The target is a DUF3039 domain-containing protein from Saccharopolyspora, possibly a single domain of it: MDIDVVDGERQDVFWIVGMGLTQRHATTMRPGAVYAGQVVPALCGAQLKVPQPTPIGRDPRSKSITERCPDCAARIAEADYAETTWDF

The starting binder is an antibody Fv, numbered sequentially along each chain: VH: QVQLVQSGAEVKKPGASVKVSCKASGYTFTDYYIHWVRQAPGQGLEWVGWIDPEDGVTFYAQKFRGRVTMTRDTSISTAYMELSRLRSDDTAVYYCARDLFEDPIDNHAFDPWGRGTLVTVSS VL: QAVLTQPPSVSGAPGQRVTISCTGSSSNINDDNYVHWYQQLPGTAPKLLIYEDNERPSGVPDRFSGSKSGTSASLAITGLQAEDEADYYCQSPDRSLDGRVFGGGTQLTVL

The two are predicted to dock like this:
């Protein structure tokens, strides 16, 4: 399948579980470049509050939450994104 | 002691909107999410969504997206739920409830609950 | 139809033990999440009865207990009393529906 890539680079999206949420949502904001408590937009329009990082030596709280928002997935399918899963 | 006091009963026609209020006292309003849960007559409980009063971030159950808006006024410790384009099957008691947990991810229990606001939608 | 399945009614005599089941799927009840239970007395708002599968809030007597195994949760009431006559609801996340779900409710009658 040929995929047209604007400006020669694919845009990144990150699948995260924001505070209070039950599924992963996709955001174009890199989690390492934002602070805990910052609100970032999901592709579906949901507002994602970035959680505090997991303390060293513990499993991230989001690890077991693997289901993905279908609306975010539909938006990703409309364009050529590089997808990453990010845990907190 | 922790208390949630809701606005009084409403009677609306189909197509109208309703806005229910929930005034919190006895705790720091911005520390805990407020959830909204409804119950149609003789039926079970149905979760509508939550608001984080600290910053106004909301999340709604899929069924209500596009019709529900949750807001708050931190100066009077009050949360609001507005439901638009009302239908007869929106007739229910609408409860607000405080999240038990301060920093939830995927874990929400509701304590305490308001007494409920009956919204009746009829022509 | 409720996402979590509860029996519509259960009954017991005073002093007996009753159980109320709450059956779901791995999308809503599993080892990595929590089930909560609410009691709703006639004409009143729900009240938190059990949280995090088996924890009791202050003021809930120890004759109420909760458990979870696989995709099912259970509320047990021992020493059944007339004031226990109420509707009971389980609640969990649902990762497919992206939110919170309740059971359909169980009406407990004390005979």
């Amino acid at each position: 399948m040929d995929i047209d890539v604007v400006d020669g680079e694919r845009q990144d999206v990150f699948w995260i579980v924001g505070m209070g949420l039950t599924q992963r949502h996709a955001t174009t904001m890199r989690p390492g470049a934002v602070y805990a408590g910052q609100v970032v937009p999901a592709l579906c329009g949901a507002q994602l509050k970035v959680p505090q990082p997991t303390p060293i030596g513990r499993d991230p709280r989001s690890k077991s939450i693997t289901e993905r928002c279908p609306d975010c997935a539909a938006r990703i399918a409309e364009a050529d994104y590089a997808e990453t899963t990010w845990d907190f | 002691q922790v208390q949630l006091v809701q606005s009084g009963a409403e009677v609306k026609k189909p197509g109208a909107s309703v806005k229910v209020s929930c005034k919190a006292s006895g705790y720091t309003f911005t520390d805990y999410y407020i959830h909204w849960v409804r119950q149609a007559p003789g039926q079970g409980l149905e979760w509508v969504g939550w608001i984080d009063p600290e910053d106004g971030v909301t999340f709604y159950a899929q069924k209500f997206r596009g019709r529900v808006t949750m807001t708050r006024d931190t100066s009077i410790s009050t949360a609001y739920m507005e439901l638009s384009r009302l239908r007869s099957d929106d007739t229910a008691v609408y409860y607000c409830a405080r999240d038990l947990f301060e920093d939830p991810i995927d874990n929400h229990a509701f304590d305490p609950w308001g007494r409920g606001t009956l919204v009746t939608v009829s022509s | 139809q409720a996402v979590l399945t509860q029996p519509p009614s259960v009954s017991g005599a005073p002093g007996q033990r009753v159980t109320i089941s709450c059956t779901g799927s791995s999308s809503n009840i599993n080892d990595d999440n929590y089930v909560h239970w609410y009691q709703q007395l006639p004409g009143t708002a729900p009240k938190l009865l059990i949280y995090e599968d088996n924890e009791r809030p202050s003021g809930v007597p120890d004759r109420f207990s909760g458990s979870k195994s696989g995709t099912s949760a259970s509320l047990a009431i021992t020493g059944l009393q007339a004031e226990d006559e109420a509707d009971y609801y389980c609640q969990s996340p649902d990762r497919s529906l992206d939110g919170r779900v309740f059971g359909g409710g169980t009406q407990l009658t004390v005979l």

The site centres on a target loop running from Val17 to Gln23. The heavy chain gathers around Gly20 and Leu21 of this loop and sets three acidic side chains against Lys49, on a target strand. The light chain meets target Thr22, Gln23 and His25, along with Ser64, Ile65 and Glu67.

All structures and binding effects here are computed, and only experiments could confirm them. Each trial is compared with the reference, the best design so far, which at first is the starting Fv.

Q: What does light-chain Arg95→Lys, in CDR-L3, do?

A: It ranks far worse, and the reference stays. The arginine lies against target Thr22, Ile65 and Glu67 and hydrogen-bonds to the backbone of Ser64. The lysine variant cannot be placed reliably on the target, which suggests that positive charge alone does not replace arginine's broad, hydrogen-bonding tip.

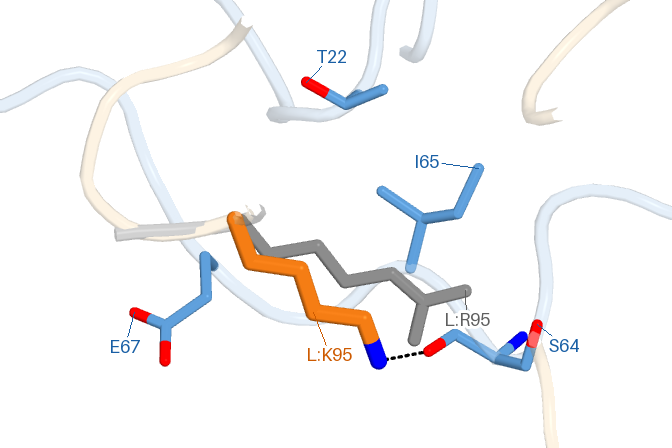
Light-chain Arg95→Lys near target Thr22, Ser64, Ile65 and Glu67, with the old side chain gray, the new one orange and target residues blue. In every panel, a dashed line is a polar contact in that particular model; the text counts only contacts that most of the models share.

Q: How do heavy-chain Phe59→Trp, in CDR-H2, and Pro104→Val, in CDR-H3, fare together?

A: The pair ranks better and becomes the reference. Phenylalanine touches only target Leu21, while the larger indole also reaches His25 and Ala46. Valine keeps proline's backbone hydrogen bond with target Gly20. Elsewhere, CDR-L3 gains bonds to target Thr22 and CDR-H3 loses contact with Arg61. Wider aromatic coverage is a plausible benefit, though neither substitution is tested alone.

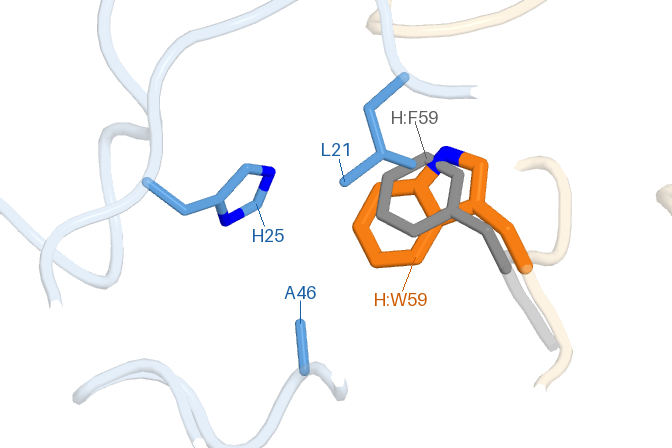
Heavy-chain Phe59→Trp beside target Leu21, His25 and Ala46.

Q: What about heavy-chain Ile105→Val with light-chain Asp32→Tyr?

A: This is a much poorer predicted binder and is dropped. In the reference, the CDR-H3 isoleucine rests on target Val17 and Pro51, and the CDR-L1 aspartate on Ser64. The variant has no dependable modelled position, so the shorter hydrophobic side chain, the bulky new ring or both could be responsible.

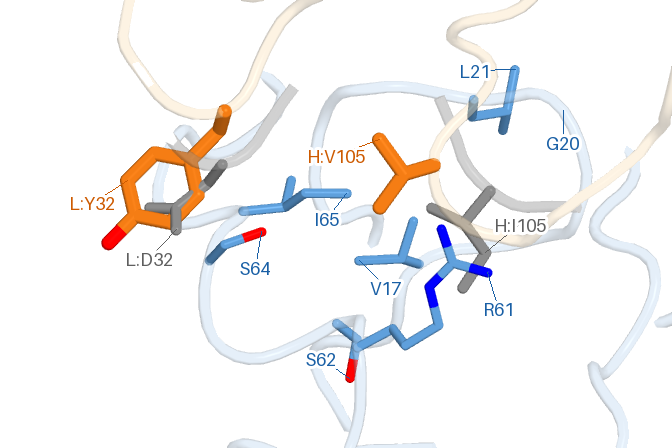
Heavy-chain Ile105→Val and light-chain Asp32→Tyr, with target residues including Val17, Arg61 and Ser64.

Q: How does heavy-chain Glu54→Tyr with light-chain Arg95→Ser compare?

A: It ranks worse, leaving the reference in place. Tyrosine gives up the CDR-H2 glutamate's salt bridge to target Lys49 and finds no lasting replacement. Serine retains the backbone bond to target Gln23 and contact with Glu67, but no longer reaches Thr22, Ser64 or Ile65. Either loss may contribute.

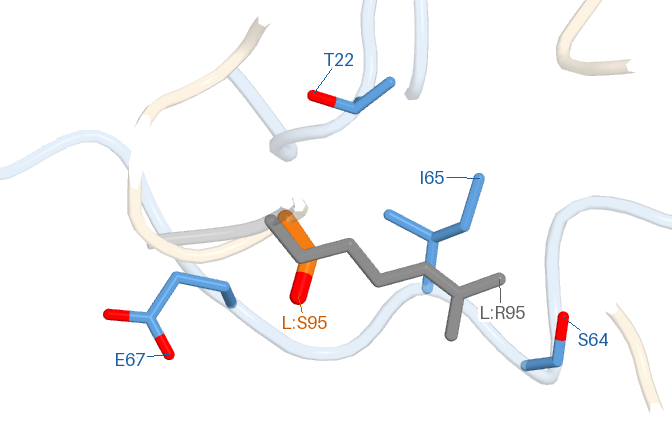
Light-chain Arg95→Ser near target Thr22, Ser64, Ile65 and Glu67.

Q: What follows from heavy-chain Ile105→Phe and light-chain Asp94→Tyr?

A: The variant is expected to be a weaker binder and is set aside. Phenylalanine keeps target Val17 and Pro51 and adds Arg61, Ser62, Ile65 and Phe88, while tyrosine preserves a backbone bond to Thr22. Nearby contacts shift both ways, with heavy-chain Trp59 leaving target His25 and heavy-chain Asp106 leaving target Thr22. The rings may be fitting in at their neighbours' expense.

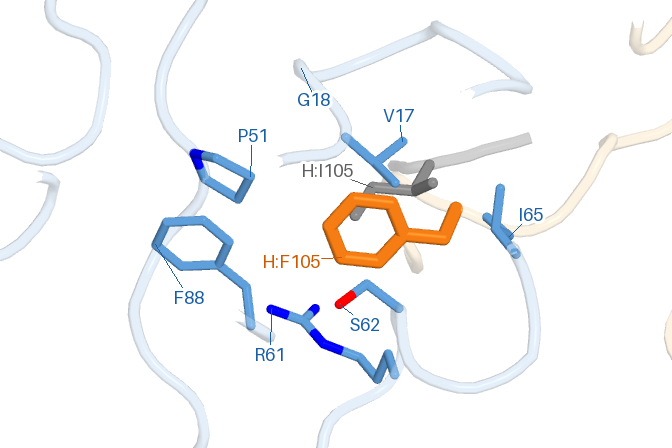
Heavy-chain Ile105→Phe among target Val17, Pro51, Arg61, Ile65 and Phe88.

Q: What is the effect of light-chain Ser27→His, in CDR-L1?

A: It is predicted to be helpful and is carried forward. Serine has no consistent contact with the target, whereas histidine hydrogen-bonds to target Glu67. The longer polar side chain probably supplies the reach for a new bond without sacrificing an old one.

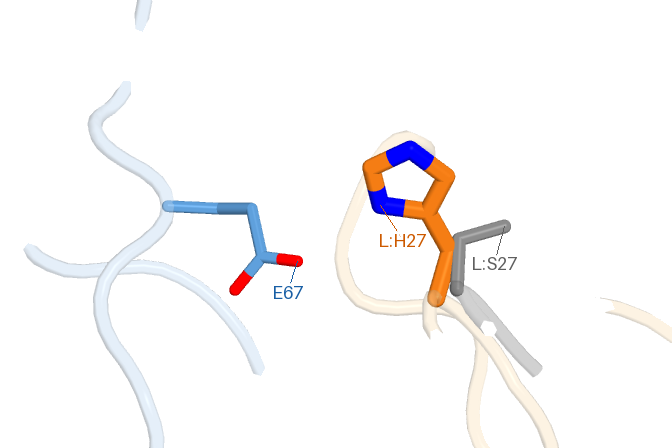
Light-chain Ser27→His beside target Glu67.

Q: How do light-chain Asp32→Thr and Arg100→Trp perform?

A: Together they rank worse and are not kept. Threonine stays against target Ser64 and adds a hydrogen bond to it. In CDR-L3, arginine only grazes target Thr22, while tryptophan covers both Gly20 and Thr22. These apparent gains do not explain the result.

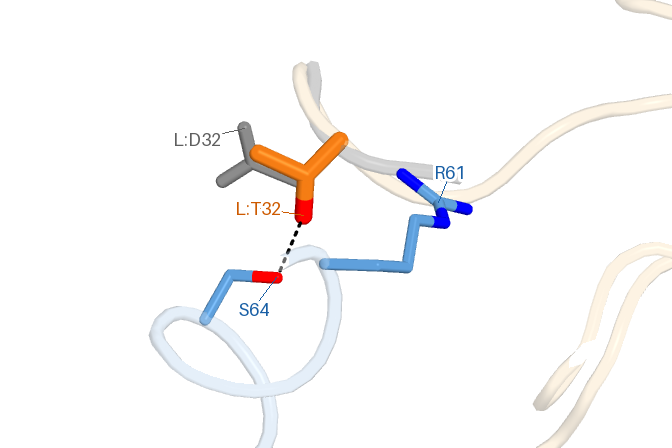
Light-chain Asp32→Thr near target Arg61 and Ser64.

Q: What happens with heavy-chain His108→Ser, in CDR-H3?

A: The result is a better predicted binder and the new reference. Histidine leans on target Gly20, and serine makes no stable contact. However, heavy-chain Ile105 gains backbone-to-backbone bonds with target Gly20 and Leu21 and touches Arg61, although light-chain Asp98 loses a bond to target Thr22. The smaller residue may let CDR-H3 settle closer to the target loop.

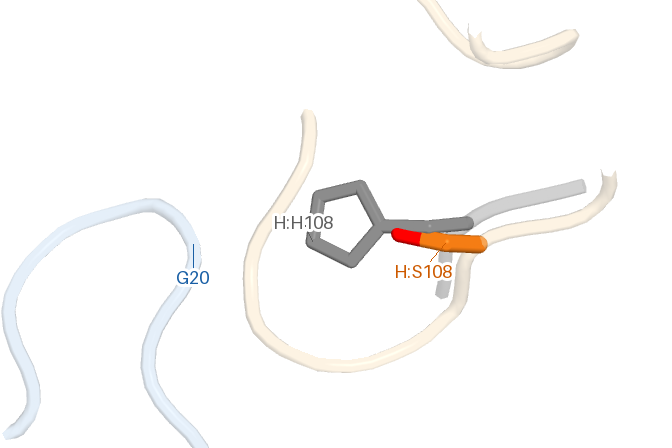
Heavy-chain His108→Ser beside target Gly20.

Q: Where do light-chain Pro93→Lys and Arg95→Pro leave the design?

A: It ranks far worse, so the reference holds. Lysine makes fuller contact with target Thr22 than the proline it replaces. The new proline keeps target Gln23 and Glu67 but loses arginine's contacts with Thr22, Ser64 and Ile65. Light-chain Asn33 also loses its bond to target Arg61. Moving a rigid proline within CDR-L3 may strain the loop, besides removing a hydrogen-bonding side chain.

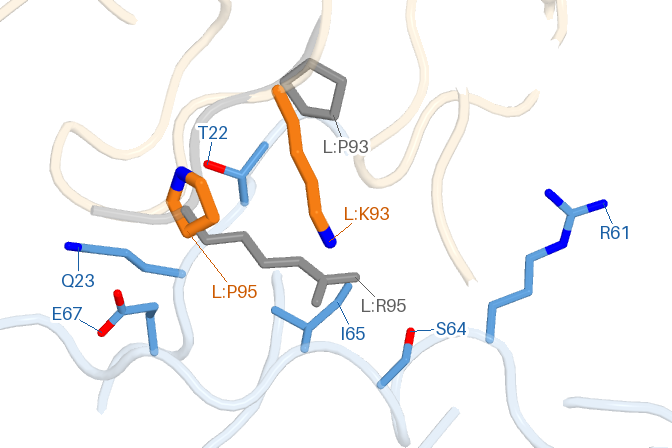
Light-chain Pro93→Lys and Arg95→Pro, with target residues including Thr22, Gln23, Ser64 and Glu67.

Q: What comes of heavy-chain Trp50→Thr with heavy-chain Ile105→Trp?

A: The pair is predicted to be very harmful and is discarded. In the reference, the CDR-H2 tryptophan covers target Gly20 and bonds to its backbone, while the isoleucine fits against Met19, Pro51 and Arg61. No trustworthy arrangement emerges for the variant. It may leave a gap at one position and crowd the other.

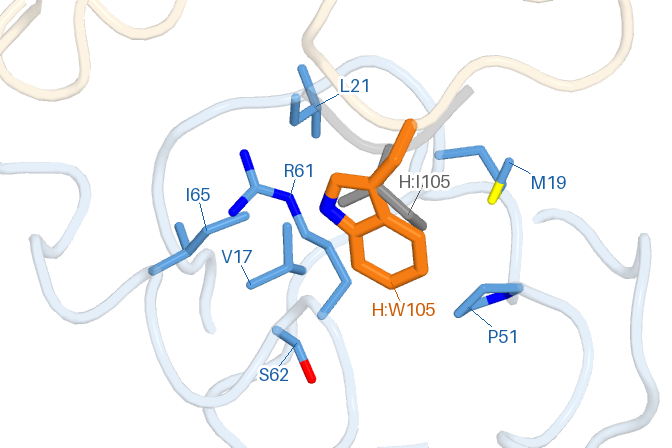
Heavy-chain Ile105→Trp among target Val17, Met19, Pro51 and Arg61.

Q: How does light-chain Arg95→Asn fare with light-chain Arg100→Trp?

A: This design is expected to be a stronger binder and takes over as the reference. Asparagine gives up target Ser64 and Ile65 but bonds to the backbone of Thr22, and removes a positive charge from beside Arg61. Tryptophan trades a bond to the target Gly20 backbone for packing against Gly20 and Thr22. Heavy-chain Tyr33 gains contacts with target Met19 and Gly20, while heavy-chain Glu54 loses its salt bridge and heavy-chain Ile105 its two backbone bonds. The same tryptophan appeared earlier in a pair that ranked worse, so its companion substitution or its surroundings seem to matter.

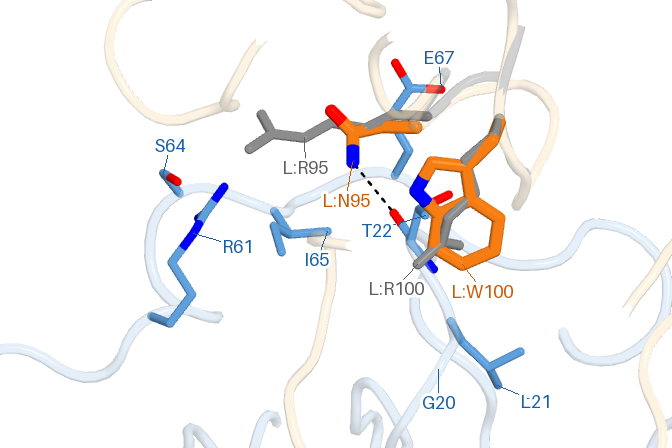
Light-chain Arg95→Asn and Arg100→Trp near target Gly20, Thr22, Arg61 and Glu67.

Q: What do light-chain Asp94→Gln and Gly99→Ser do in CDR-L3?

A: They give a poorer predicted binder and are not adopted. Both positions bond to target Thr22 through their backbones, before and after, so the new side chains add no direct contact. Light-chain Ser96 loses its bond to target Glu67 as light-chain Asp98 gains contacts. The loop may shift, but the cause is unclear.

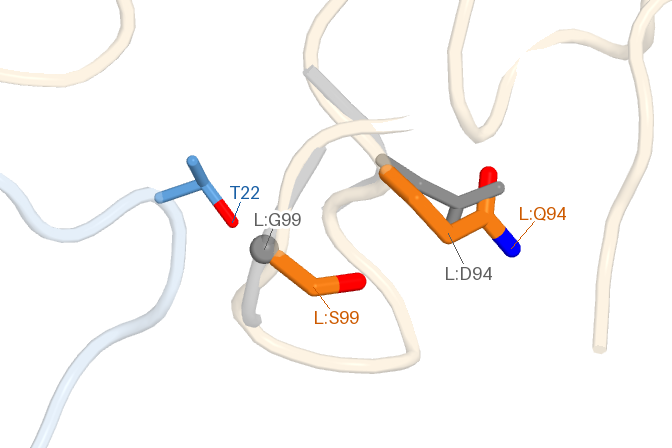
Light-chain Asp94→Gln and Gly99→Ser around target Thr22.

Q: What about heavy-chain Asp106→Glu with light-chain Asn95→Gln?

A: The combination ranks far worse and is dropped. Each side chain grows by one carbon. In CDR-H3, glutamate gains a bond to target Ser64 but loses aspartate's salt bridge to Arg61, backbone bond with Leu21 and packing against Thr22. Glutamine bonds to the target backbone at Ser64, Thr66 and Glu67 instead of Thr22. The extra length appears to draw both away from the central loop.

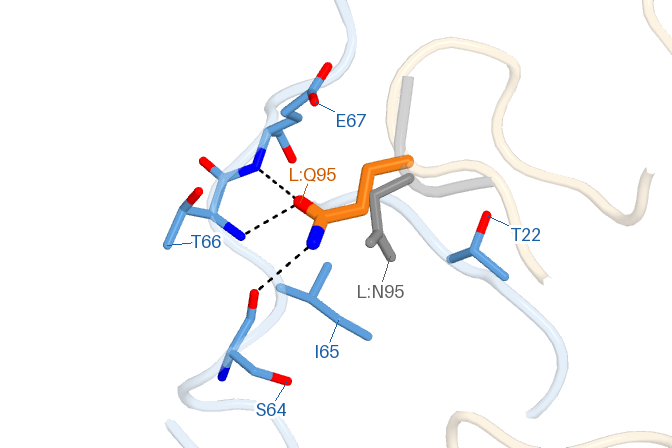
Light-chain Asn95→Gln with target Thr22 and Ser64 through Glu67.

Q: How do heavy-chain Trp59→Phe and light-chain Asn95→Pro compare with the reference?

A: A much weaker binder is expected, and neither is kept. Phenylalanine retains target Leu21 but gives up His25 and Ala46. Proline preserves contacts with target Gln23 and Glu67, yet has no side-chain amide to bond to the Thr22 backbone. Both losses plausibly count.

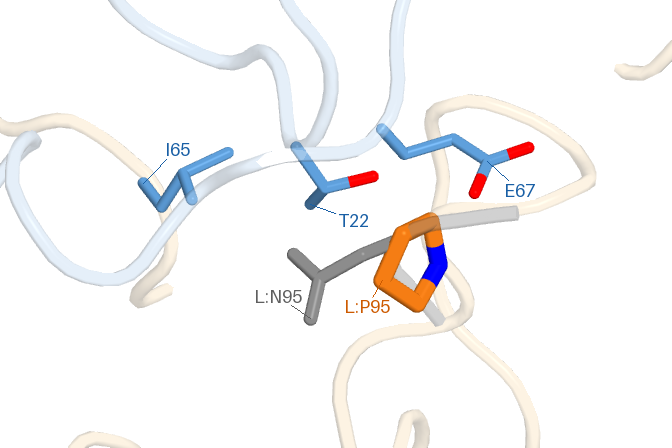
Light-chain Asn95→Pro near target Thr22, Ile65 and Glu67.

Q: What does light-chain Asn95→Ser do alone?

A: It is predicted to be very harmful, so asparagine stays. Serine keeps the backbone bond to target Gln23 but loses the bond to Thr22 and packing against Glu67. Heavy-chain Tyr33 also loses its bond to target Met19 and contact with Gly20. This trial isolates the position, and suggests that serine, though polar, is too short.

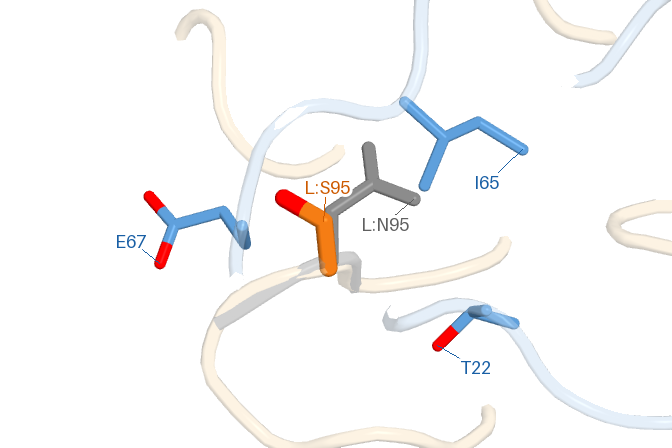
Light-chain Asn95→Ser beside target Thr22, Ile65 and Glu67.

Q: What is the outcome of light-chain Trp100→Pro?

A: It ranks far worse, and tryptophan is retained. The indole covers target Gly20 and Thr22, whereas proline makes no persistent contact. Heavy-chain Tyr33 and Val104 also let go of target Gly20, and heavy-chain gains elsewhere do not compensate. The large ring probably supports the fit of both chains, and proline may also distort CDR-L3.

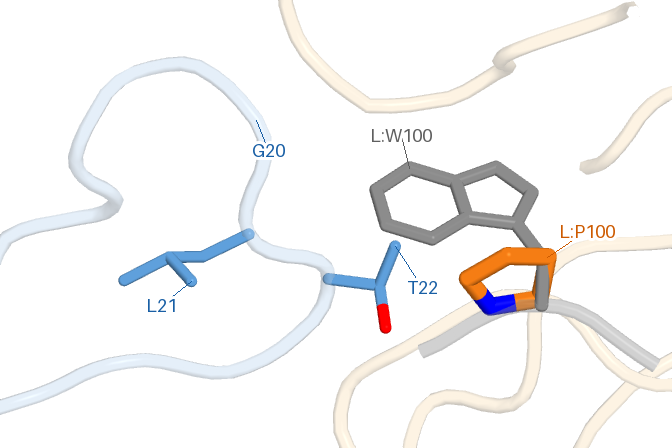
Light-chain Trp100→Pro near target Gly20, Leu21 and Thr22.

Q: How does light-chain Asn95→Asp perform with light-chain Gly99→Thr?

A: It is a far poorer predicted binder, and the reference is unchanged. Threonine keeps glycine's backbone bond to target Thr22. Aspartate matches asparagine in size but cannot donate a side-chain hydrogen bond to the target Thr22 backbone, and it puts a negative charge against Glu67. That chemistry could explain the drop, though replacing a flexible glycine may contribute.

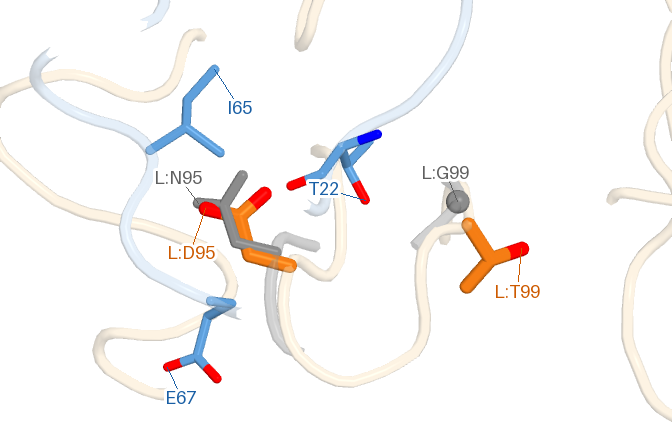
Light-chain Asn95→Asp and Gly99→Thr with target Thr22, Ile65 and Glu67.

Q: What happens with light-chain Asp32→Thr and Asp94→Leu?

A: They rank far worse and are set aside. In the reference, the CDR-L1 aspartate bonds to target Ser64 and, through its backbone, to Arg61, while the backbone of the CDR-L3 aspartate bonds to Thr22. The variant's placement is too uncertain to show which contacts change or why.

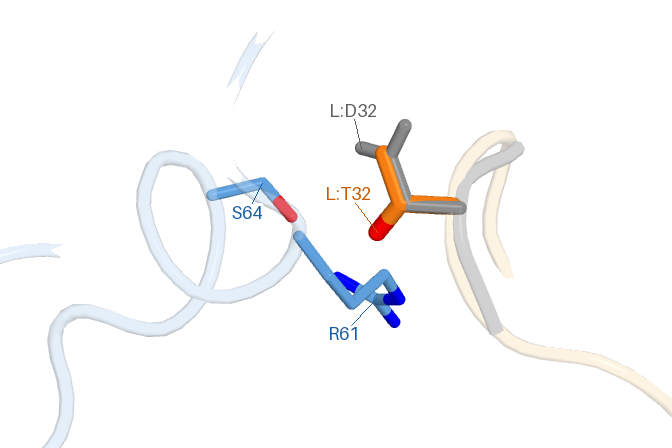
Light-chain Asp32→Thr near target Arg61 and Ser64, with the variant laid onto the reference's pose.

The best design overall carries heavy-chain Phe59→Trp, Pro104→Val and His108→Ser with light-chain Ser27→His, Arg95→Asn and Arg100→Trp. It ranks far better than the start, and its interface is predicted with confidence.

Its sequence is: VH: QVQLVQSGAEVKKPGASVKVSCKASGYTFTDYYIHWVRQAPGQGLEWVGWIDPEDGVTWYAQKFRGRVTMTRDTSISTAYMELSRLRSDDTAVYYCARDLFEDVIDNSAFDPWGRGTLVTVSS VL: QAVLTQPPSVSGAPGQRVTISCTGSSHNINDDNYVHWYQQLPGTAPKLLIYEDNERPSGVPDRFSGSKSGTSASLAITGLQAEDEADYYCQSPDNSLDGWVFGGGTQLTVL

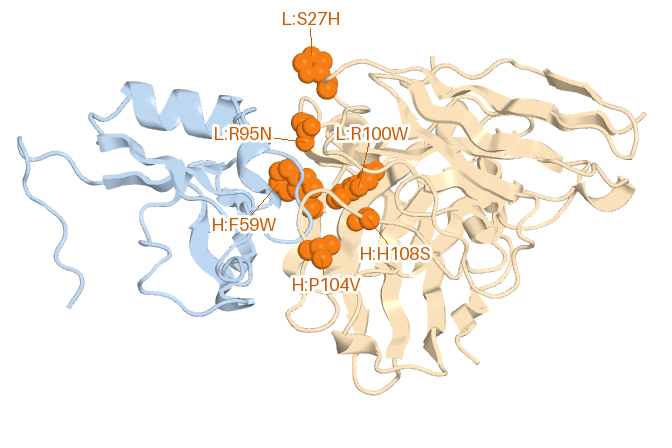
The whole final complex, with the target pale blue, the binder pale orange and side chains that differ from the start as orange spheres.

The predictions favor a binder that grips the target's Met19 to Gln23 stretch with backbone hydrogen bonds and surrounds it with aromatic rings: heavy-chain Tyr33, Trp50 and Trp59, and light-chain Trp100. At light-chain position 95 they favor asparagine, a neutral donor whose length suits the target Thr22 backbone. In CDR-H3 they favor a medium-sized hydrophobic isoleucine at 105, a short acid at 106 facing target Arg61, and a small serine at 108. At the edges, heavy-chain Asp52 and Asp55 pair with target Lys49, and light-chain His27 reaches target Glu67.

They disfavor replacing light-chain Asn95 with serine or light-chain Trp100 with proline. On the less direct evidence of paired substitutions, they also disfavor glutamine, aspartate or proline at light-chain 95, resizing heavy-chain Ile105 or Asp106, shrinking heavy-chain Trp50 or Trp59, and replacing light-chain Asp32, Asp94 or Gly99. Extra contacts alone do not ensure a better predicted binder, especially when they come at the cost of the fit around the central loop.